Designing a minibinder against ferredoxin:thioredoxin reductase

The target is ferredoxin:thioredoxin reductase, with the sequence: MSWYERLKKNAEKNAEKNHMSLCPDSEQLDSLIKGLVENRERYGYPSCPCRVSSGILENDKDIICPCDYRTPDVEEYGMCYCALYVHKDVHEGKSPLEPIPERRPYEKQLGSLGFE

The starting minibinder has the sequence: QHLSAEQKKYAKAGMKIYAKNVEEDKKHPNFNRIHLRSAQQLQDKYGVSKKDANEIIEYVDDEYDAQQ

This is the structural model for those sequences.
């Protein structure tokens, strides 16, 4: 099993267990899984493809997909920050895919940019 | 299924490690974190290489999923 297939399977299992769906746009879903594969190859862990990774596992554990912010973001906004995980209403086309605010604490974002 | 004979020696131990890590996370398992932790524990306990540990845990992940 390739890492693309494994990371996609892991996302599908996690979505099902958490009563969520995956991104309904097939091209965007493909791009997001490829982004996870690339981050795993580059950093050694599948960090969020829509965030800046520090390259230091201990600093990035909160953004290893599914990130610590996924569940509250799906509850509040209908999707996680990268939109890999979505509420079923978004998956069914009842609500749109739109950018959401960053829930990751600012100090952790600064760490990824080299300020902390 | 695709492990070398040498890697297969650690498959049962890898399954025990993996299953324990899944149980510790059972309400909200992050299988990507479970993979990383299990591969590290296999290296620490048995001295297998990082590459072998990752390949063993990939196999174990597939076997664990098939048993559920």
């Amino acid at each position: 099993m390739s890492w693309y297939e494994r990371l996609k399977k892991n996302a599908e299992k996690n979505a099902e267990k958490n009563h969520m769906s995956l991104c309904p746009d097939s091209e965007q879903l493909d791009s997001l899984i490829k982004g996870l594969v690339e981050n795993r190859e580059r950093y050694g862990y599948p960090s969020c493809p829509c965030r800046v990774s520090s390259g230091i596992l201990e600093n990035d554990k909160d953004i290893i997909c599914p990130c610590d912010y996924r569940t509250p973001d799906v509850e509040e906004y209908g999707m996680c920050y990268c939109a890999l995980y979505v509420h079923k209403d978004v998956h069914e086309g009842k609500s749109p895919l739109e950018p959401i605010p960053e829930r990751r604490p600012y100090e952790k974002q600064l760490g990824s940019l080299g300020f902390e | 299924q695709h492990l070398s004979a040498e890697q297969k020696k650690y498959a049962k131990a890898g399954m025990k490690i993996y299953a324990k890590n899944v149980e510790e996370d059972k309400k909200h398992p992050n299988f990507n974190r479970i993979h990383l932790r299990s591969a590290q524990q296999l290296q620490d306990k048995y001295g297998v290489s990082k590459k072998d540990a990752n390949e063993i845990i990939e196999y174990v992940d597939d076997e664990y999923d098939a048993q559920q």

Nothing here has been measured at the bench; all structures and effects on binding are a model's predictions.

The first candidate introduces P29L into the starting design, a mutation predicted to tighten binding greatly. Binder position 29 lies in a loop, and its backbone hydrogen-bonds to target N14 with either residue. Leucine also rests against target K17, and the backbone of binder H28 gains a hydrogen bond to target N14. The hydrocarbon stem of a lysine is a reasonable partner for leucine, and removing proline may also let the loop settle. P29L is carried forward.

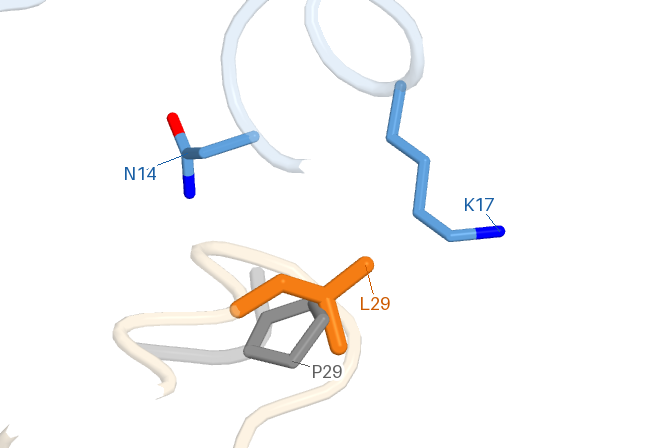
P29L beside target N14 and K17, with the old side chain gray, the new one orange and target residues blue. In every panel, a dashed line is a polar contact in that particular model; the text follows the consensus of the predictions, so the two can differ.

After R33N, the binder is predicted to hold the target far more loosely than the best design so far does. Binder R33, in helix 2, forms a salt bridge with target D68, hydrogen-bonds to the backbone of target K61 and lies against target I64. Asparagine only grazes that isoleucine. It probably lacks both the reach and the charge for this site, so arginine stays.

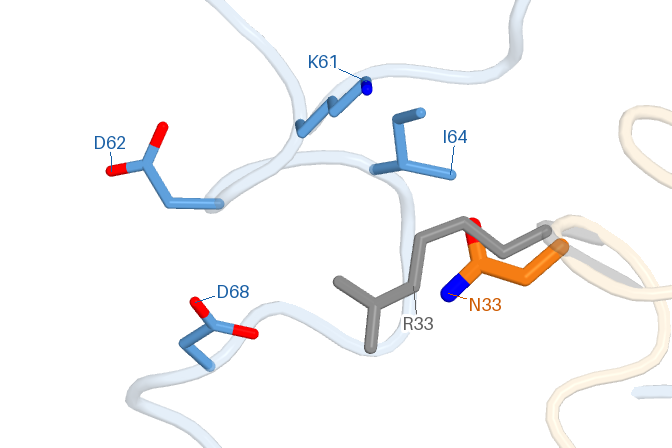
R33N with target K61, D62, I64 and D68.

The N30I mutant is expected to bind much less avidly than the best design so far. In the binder loop, N30 hydrogen-bonds to the backbone of target I64 and P66. Isoleucine still touches the proline but cannot make these bonds, and binder R33 loses contact with target I64. A branched, nonpolar side chain seems ill suited to this stretch of exposed backbone, and the mutation is dropped.

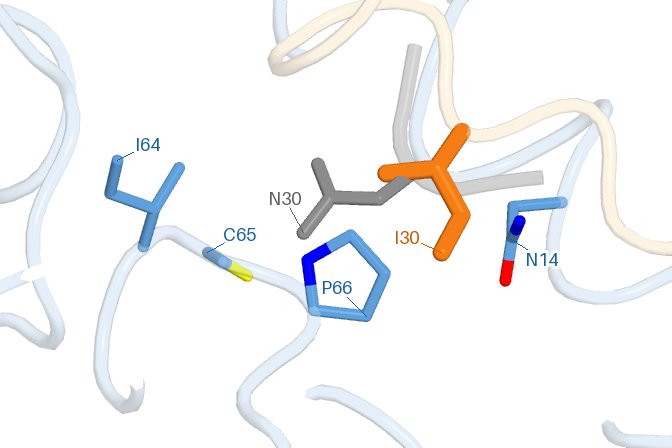
N30I with target N14, I64, C65 and P66.

With H28D included, the binder is predicted to outbind the best design so far. At the end of binder helix 1, H28 offers only a backbone hydrogen bond to target N14. Aspartate bonds to target N14 and N18 through both backbone and side chain, and the backbone of binder K26 now bonds to target K17. A compact carboxylate is a good acceptor for asparagine amides, and the gains apparently outweigh the loss of binder N30's hydrogen bonds. H28D is kept.

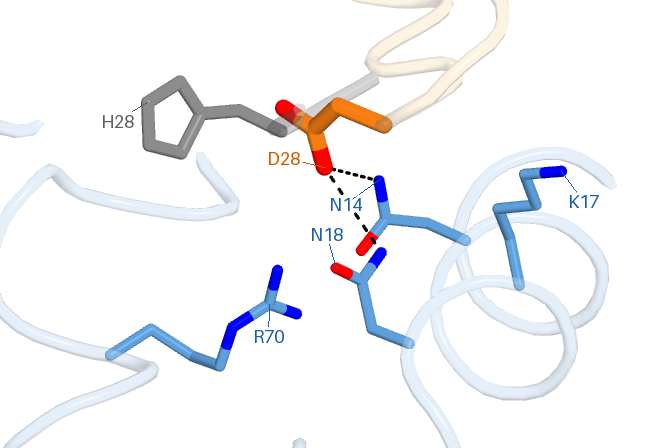
H28D with target N14, K17, N18 and R70.

Engineered into the best design so far, K26Q/K27Y/D65K leaves predicted binding about the same. In binder helix 1, Q26 keeps the backbone bond to target K17, while Y27 only skims the target. In helix 3, K65 replaces salt bridges to target K9 and K13 with a hydrogen bond to target N10, and binder R33 gains a bond to the backbone of target I64. These positions may be tolerant, or the effects may cancel. The mutations are not adopted.

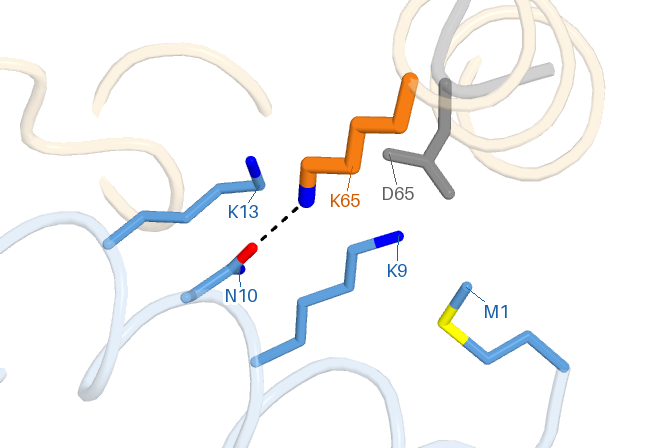
D65K with target M1, K9, N10 and K13.

After L29Y/N32F/D62Y, the binder's predicted grip is far looser than that of the best design so far. The complex cannot be modelled reliably, so the new contacts are unknown. Beforehand, binder L29 touches target K17, binder D62 pairs with target R6, and binder N32, in helix 2, sits against target P46 while bonding to target N10 and the C65 backbone. Aromatic rings could disrupt any of these, and the whole set is discarded with no single cause identified.

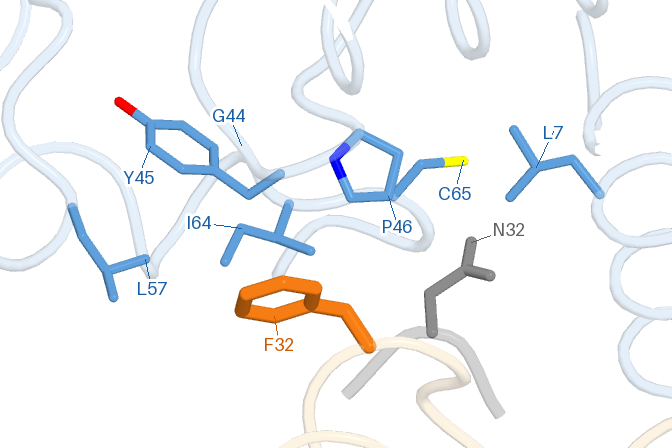
N32F with target L7, G44, Y45, P46, L57, I64 and C65.

The L29E/N30Y/E58V mutant is expected to bind far less avidly than the best design so far. Binder E29 has no lasting contact with the target, although Y30 still meets target P66. In binder helix 3, V58 touches target W3 but gives up glutamate's hydrogen bond to it and the contact with target R6. Binder K26 and D28 also lose their bonds to target K17 and N18, respectively. The losses cannot be pinned on one mutation, and none is retained.

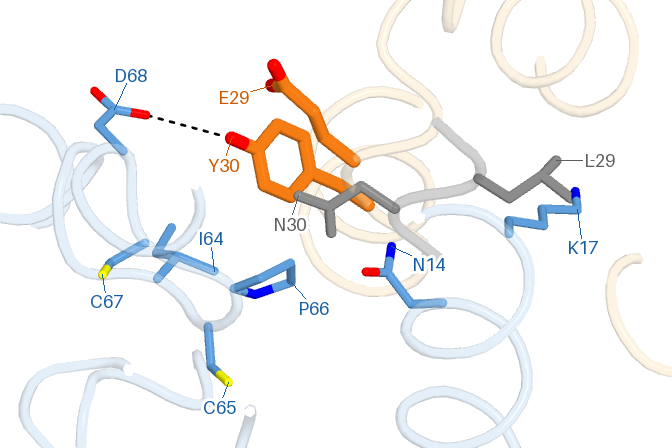
N30Y and L29E with target N14, K17, I64, C65, P66, C67 and D68.

As long as K26W is included, the binder is predicted to fall well short of the best design so far. The backbone hydrogen bond from binder position 26 to target K17 disappears, leaving a glancing contact. Since glutamine preserves that bond, lysine's charge seems unnecessary for it, and the bulky indole may instead shift the end of helix 1. K26 stays.

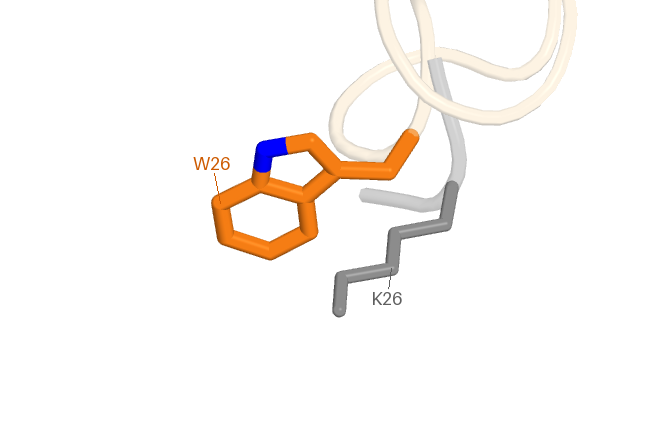
K26W, with no target residue near enough to be drawn.

Introduced into the best design so far, E58N sharply loosens predicted binding. Asparagine remains against target W3 and R6 and hydrogen-bonds to the arginine, but the bond to the tryptophan is lost, as is that from binder K26 to target K17. Binder N30 regains its hydrogen bonds and binder N54 reaches target W3, without making up the difference. Glutamate's length and carboxylate probably suit it to accepting a bond from the indole NH, and E58 remains.

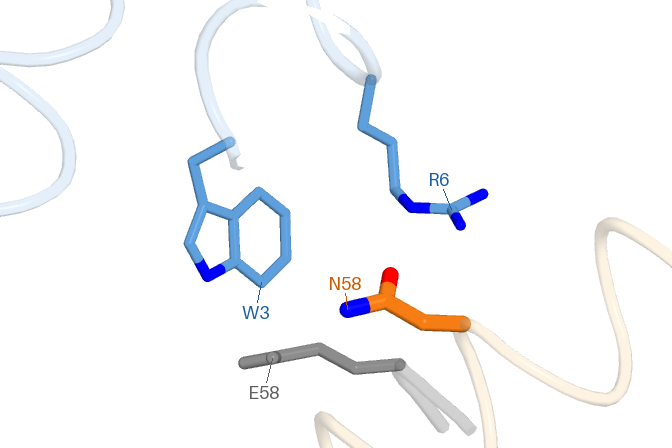
E58N with target W3 and R6.

After K51N, the binder is predicted to hold on about as tightly as the best design so far does. Neither residue at this position in binder helix 3 makes a persistent contact with the target, which probably explains the indifference. The mutation is not carried forward.

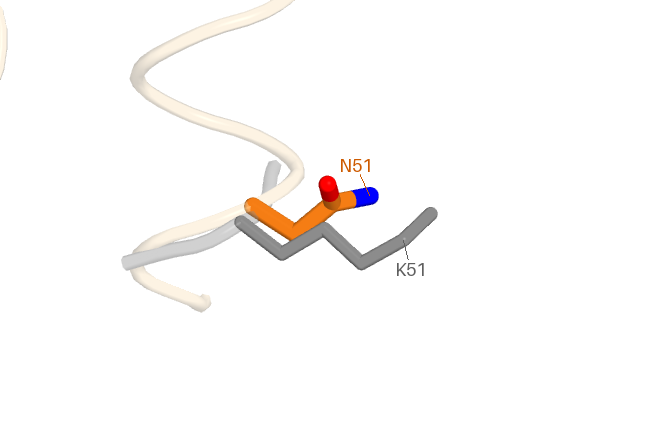
K51N, with no target residue close enough to appear.

The R33Y mutant is expected to bind much less avidly than the best design so far. Tyrosine leans on target K61 but loses arginine's bond to that residue's backbone and its salt bridge with target D68. Hydrogen bonds from binder K26 and the D28 side chain to target K17 and N18 also go. With both a small amide and a large ring faring poorly, the site appears to prefer a long, positively charged side chain. R33 is retained.

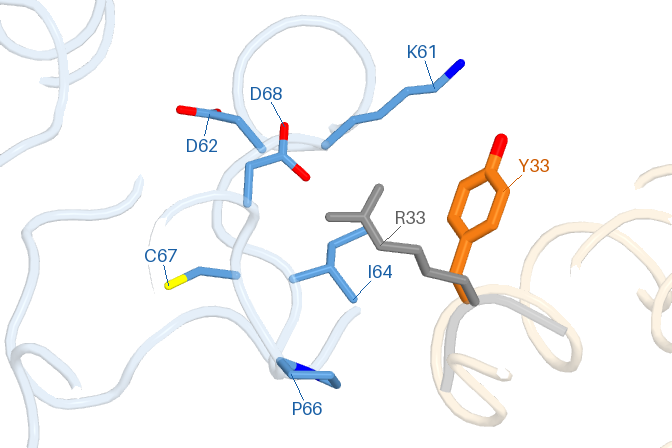
R33Y with target K61, D62, I64, P66, C67 and D68.

With D61Y included, the binder is predicted to underperform the best design so far. Binder D61, in helix 3, forms a salt bridge with target R6. Tyrosine keeps touching the arginine without that charge pairing and adds a hydrogen bond to target N10. Binder E58 picks up a salt bridge to target R6, and binder D62 reaches target M1. These contacts do not readily explain the decline, though the ring may be too bulky. The mutation is set aside.

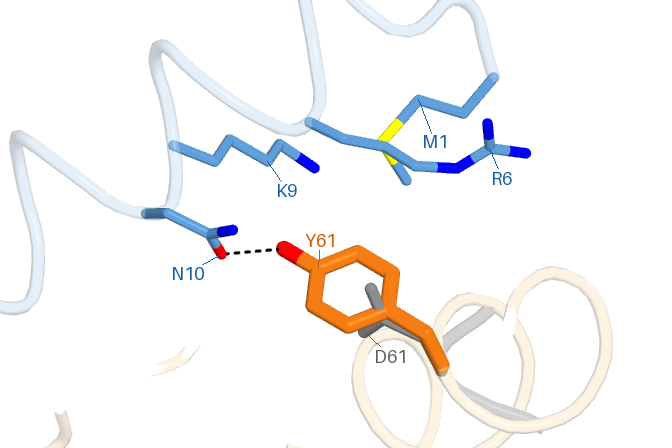
D61Y with target M1, R6, K9 and N10.

Engineered into the best design so far, L29M/R33V/E58D greatly weakens predicted binding. Binder M29 reproduces leucine's contacts. V33 touches target I64 but loses the links to target K61 and D68, while D58 keeps its charge yet loses the hydrogen bond to target W3. Binder L36 also moves from target Y45 to L57. The shorter side chains at 33 and 58 are plausible causes, though their effects cannot be separated, and the candidate is dropped.

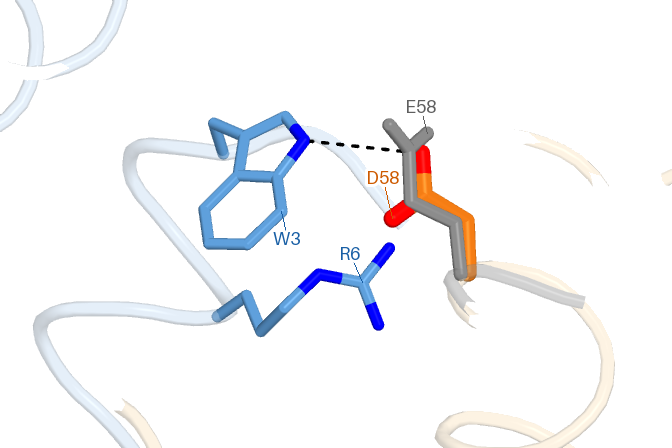
E58D with target W3 and R6.

After K27D/F31L/D61Q, the binder is predicted to hold the target more tightly than the best design so far does. Binder D27 stays at the fringe of the interface, and L31, in helix 2, lies against target N10 and K13 as phenylalanine does. Binder Q61 trades the salt bridge with target R6 for hydrogen bonds to target R6 and N10, perhaps spanning them more comfortably than tyrosine can. Binder N30 regains its bond to the target P66 backbone, while binder D65 loses its pairing with target K9. The credit belongs to the set, and all three mutations are carried forward.

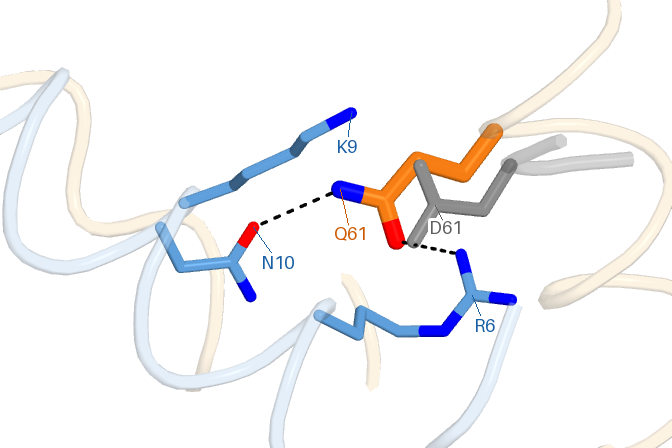
D61Q with target R6, K9 and N10.

The L29Q/H35M/D62W mutant is expected to bind far less avidly than the best design so far. Binder Q29 keeps the backbone bond to target N14 but leaves target K17. M35, in helix 2, touches target W3 as histidine does, and W62 lies against target M1 and R6 without aspartate's salt bridge. Binder D28 also loses a salt bridge with target R70 and its backbone bond to target N18. The changes at 29 and 62 look the likelier causes, but none is isolated and none is kept.

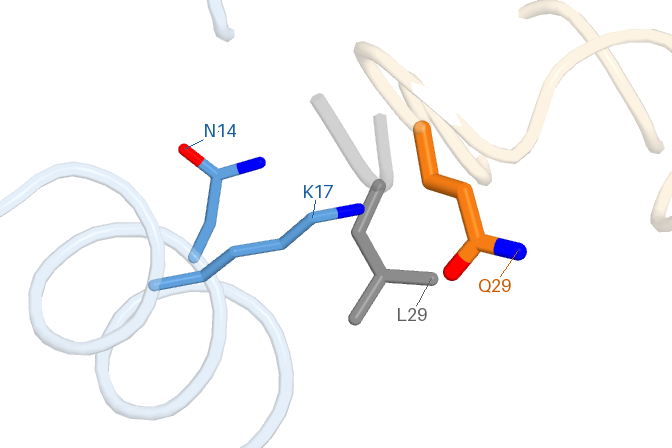
L29Q with target N14 and K17.

With D27S/L31E/N32S included, the binder is predicted to trail the best design so far by a wide margin. Binder S27 makes no stable contact, and E31 gains a salt bridge with target K13. Binder S32 still meets target P46 but loses the hydrogen bonds to target N10 and the C65 backbone, probably because serine is too short to span them. Backbone bonds from binder K26 and D28 to target K17 and N18 vanish too. Any of the mutations may contribute, and all are discarded.

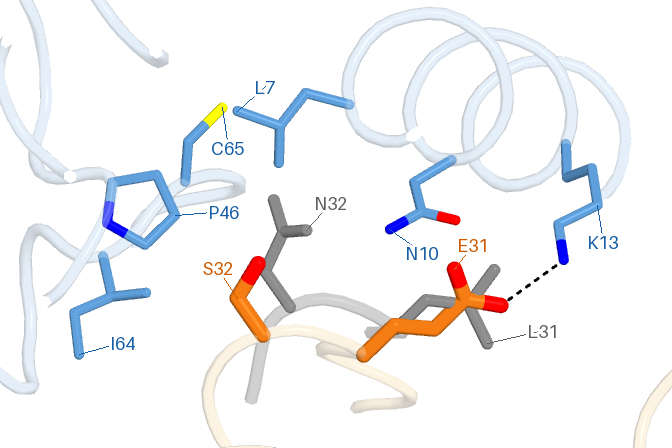
N32S and L31E with target L7, N10, K13, P46, I64 and C65.

Placed alone in the best design so far, D62Y greatly loosens predicted binding. This residue of binder helix 3 exchanges its salt bridge with target R6 for contact with target M1, and binder L29 comes away from target K17. An aromatic ring seems a poor substitute for the charge pair, consistent with the earlier candidates carrying tyrosine or tryptophan here. Aspartate stays.

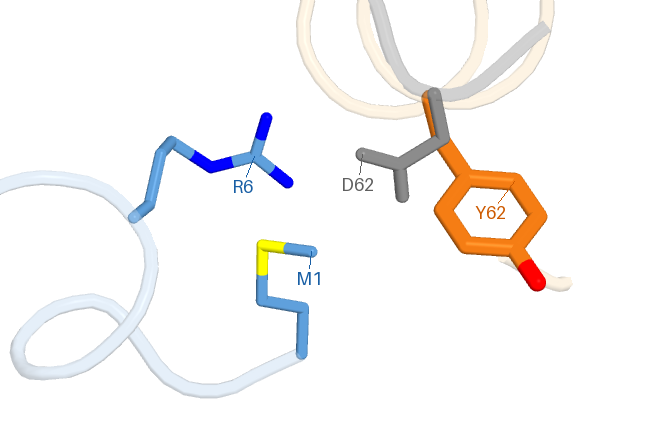
D62Y with target M1 and R6.

The best design overall carries K27D/H28D/P29L/F31L/D61Q and is predicted to bind far more tightly than the starting design. Its sequence is: QHLSAEQKKYAKAGMKIYAKNVEEDKDDLNLNRIHLRSAQQLQDKYGVSKKDANEIIEYVQDEYDAQQ

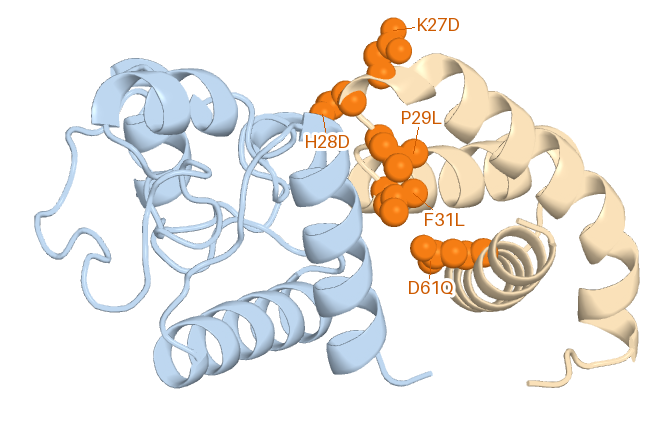
The final complex, with the target pale blue, the binder pale orange and side chains that differ from the start as orange spheres.

The predictions favor an interface centred on binder positions 28 to 33. They favor aspartate at 28 beside target N14, N18 and R70, and leucine at 29 against target K17. Asparagines at 30 and 32 supply amides for the target backbone at P66 and C65, although 32 is changed only in combinations. Arginine at 33 reaches target D68 and the K61 backbone. Binder L31, H35 and L36 add packing around this polar core.

On binder helix 3, the predictions favor glutamate at 58 to bond with target W3 and aspartate at 62 to pair with target R6. Glutamine at 61 fits between target R6 and N10, with support only as part of a set. Binder positions 27, 51 and 65 appear more forgiving. The changes to avoid are aromatic residues at binder positions 26, 33, 61 and 62, shorter side chains at 33 and 58, and replacements that remove the amides at 30 and 32.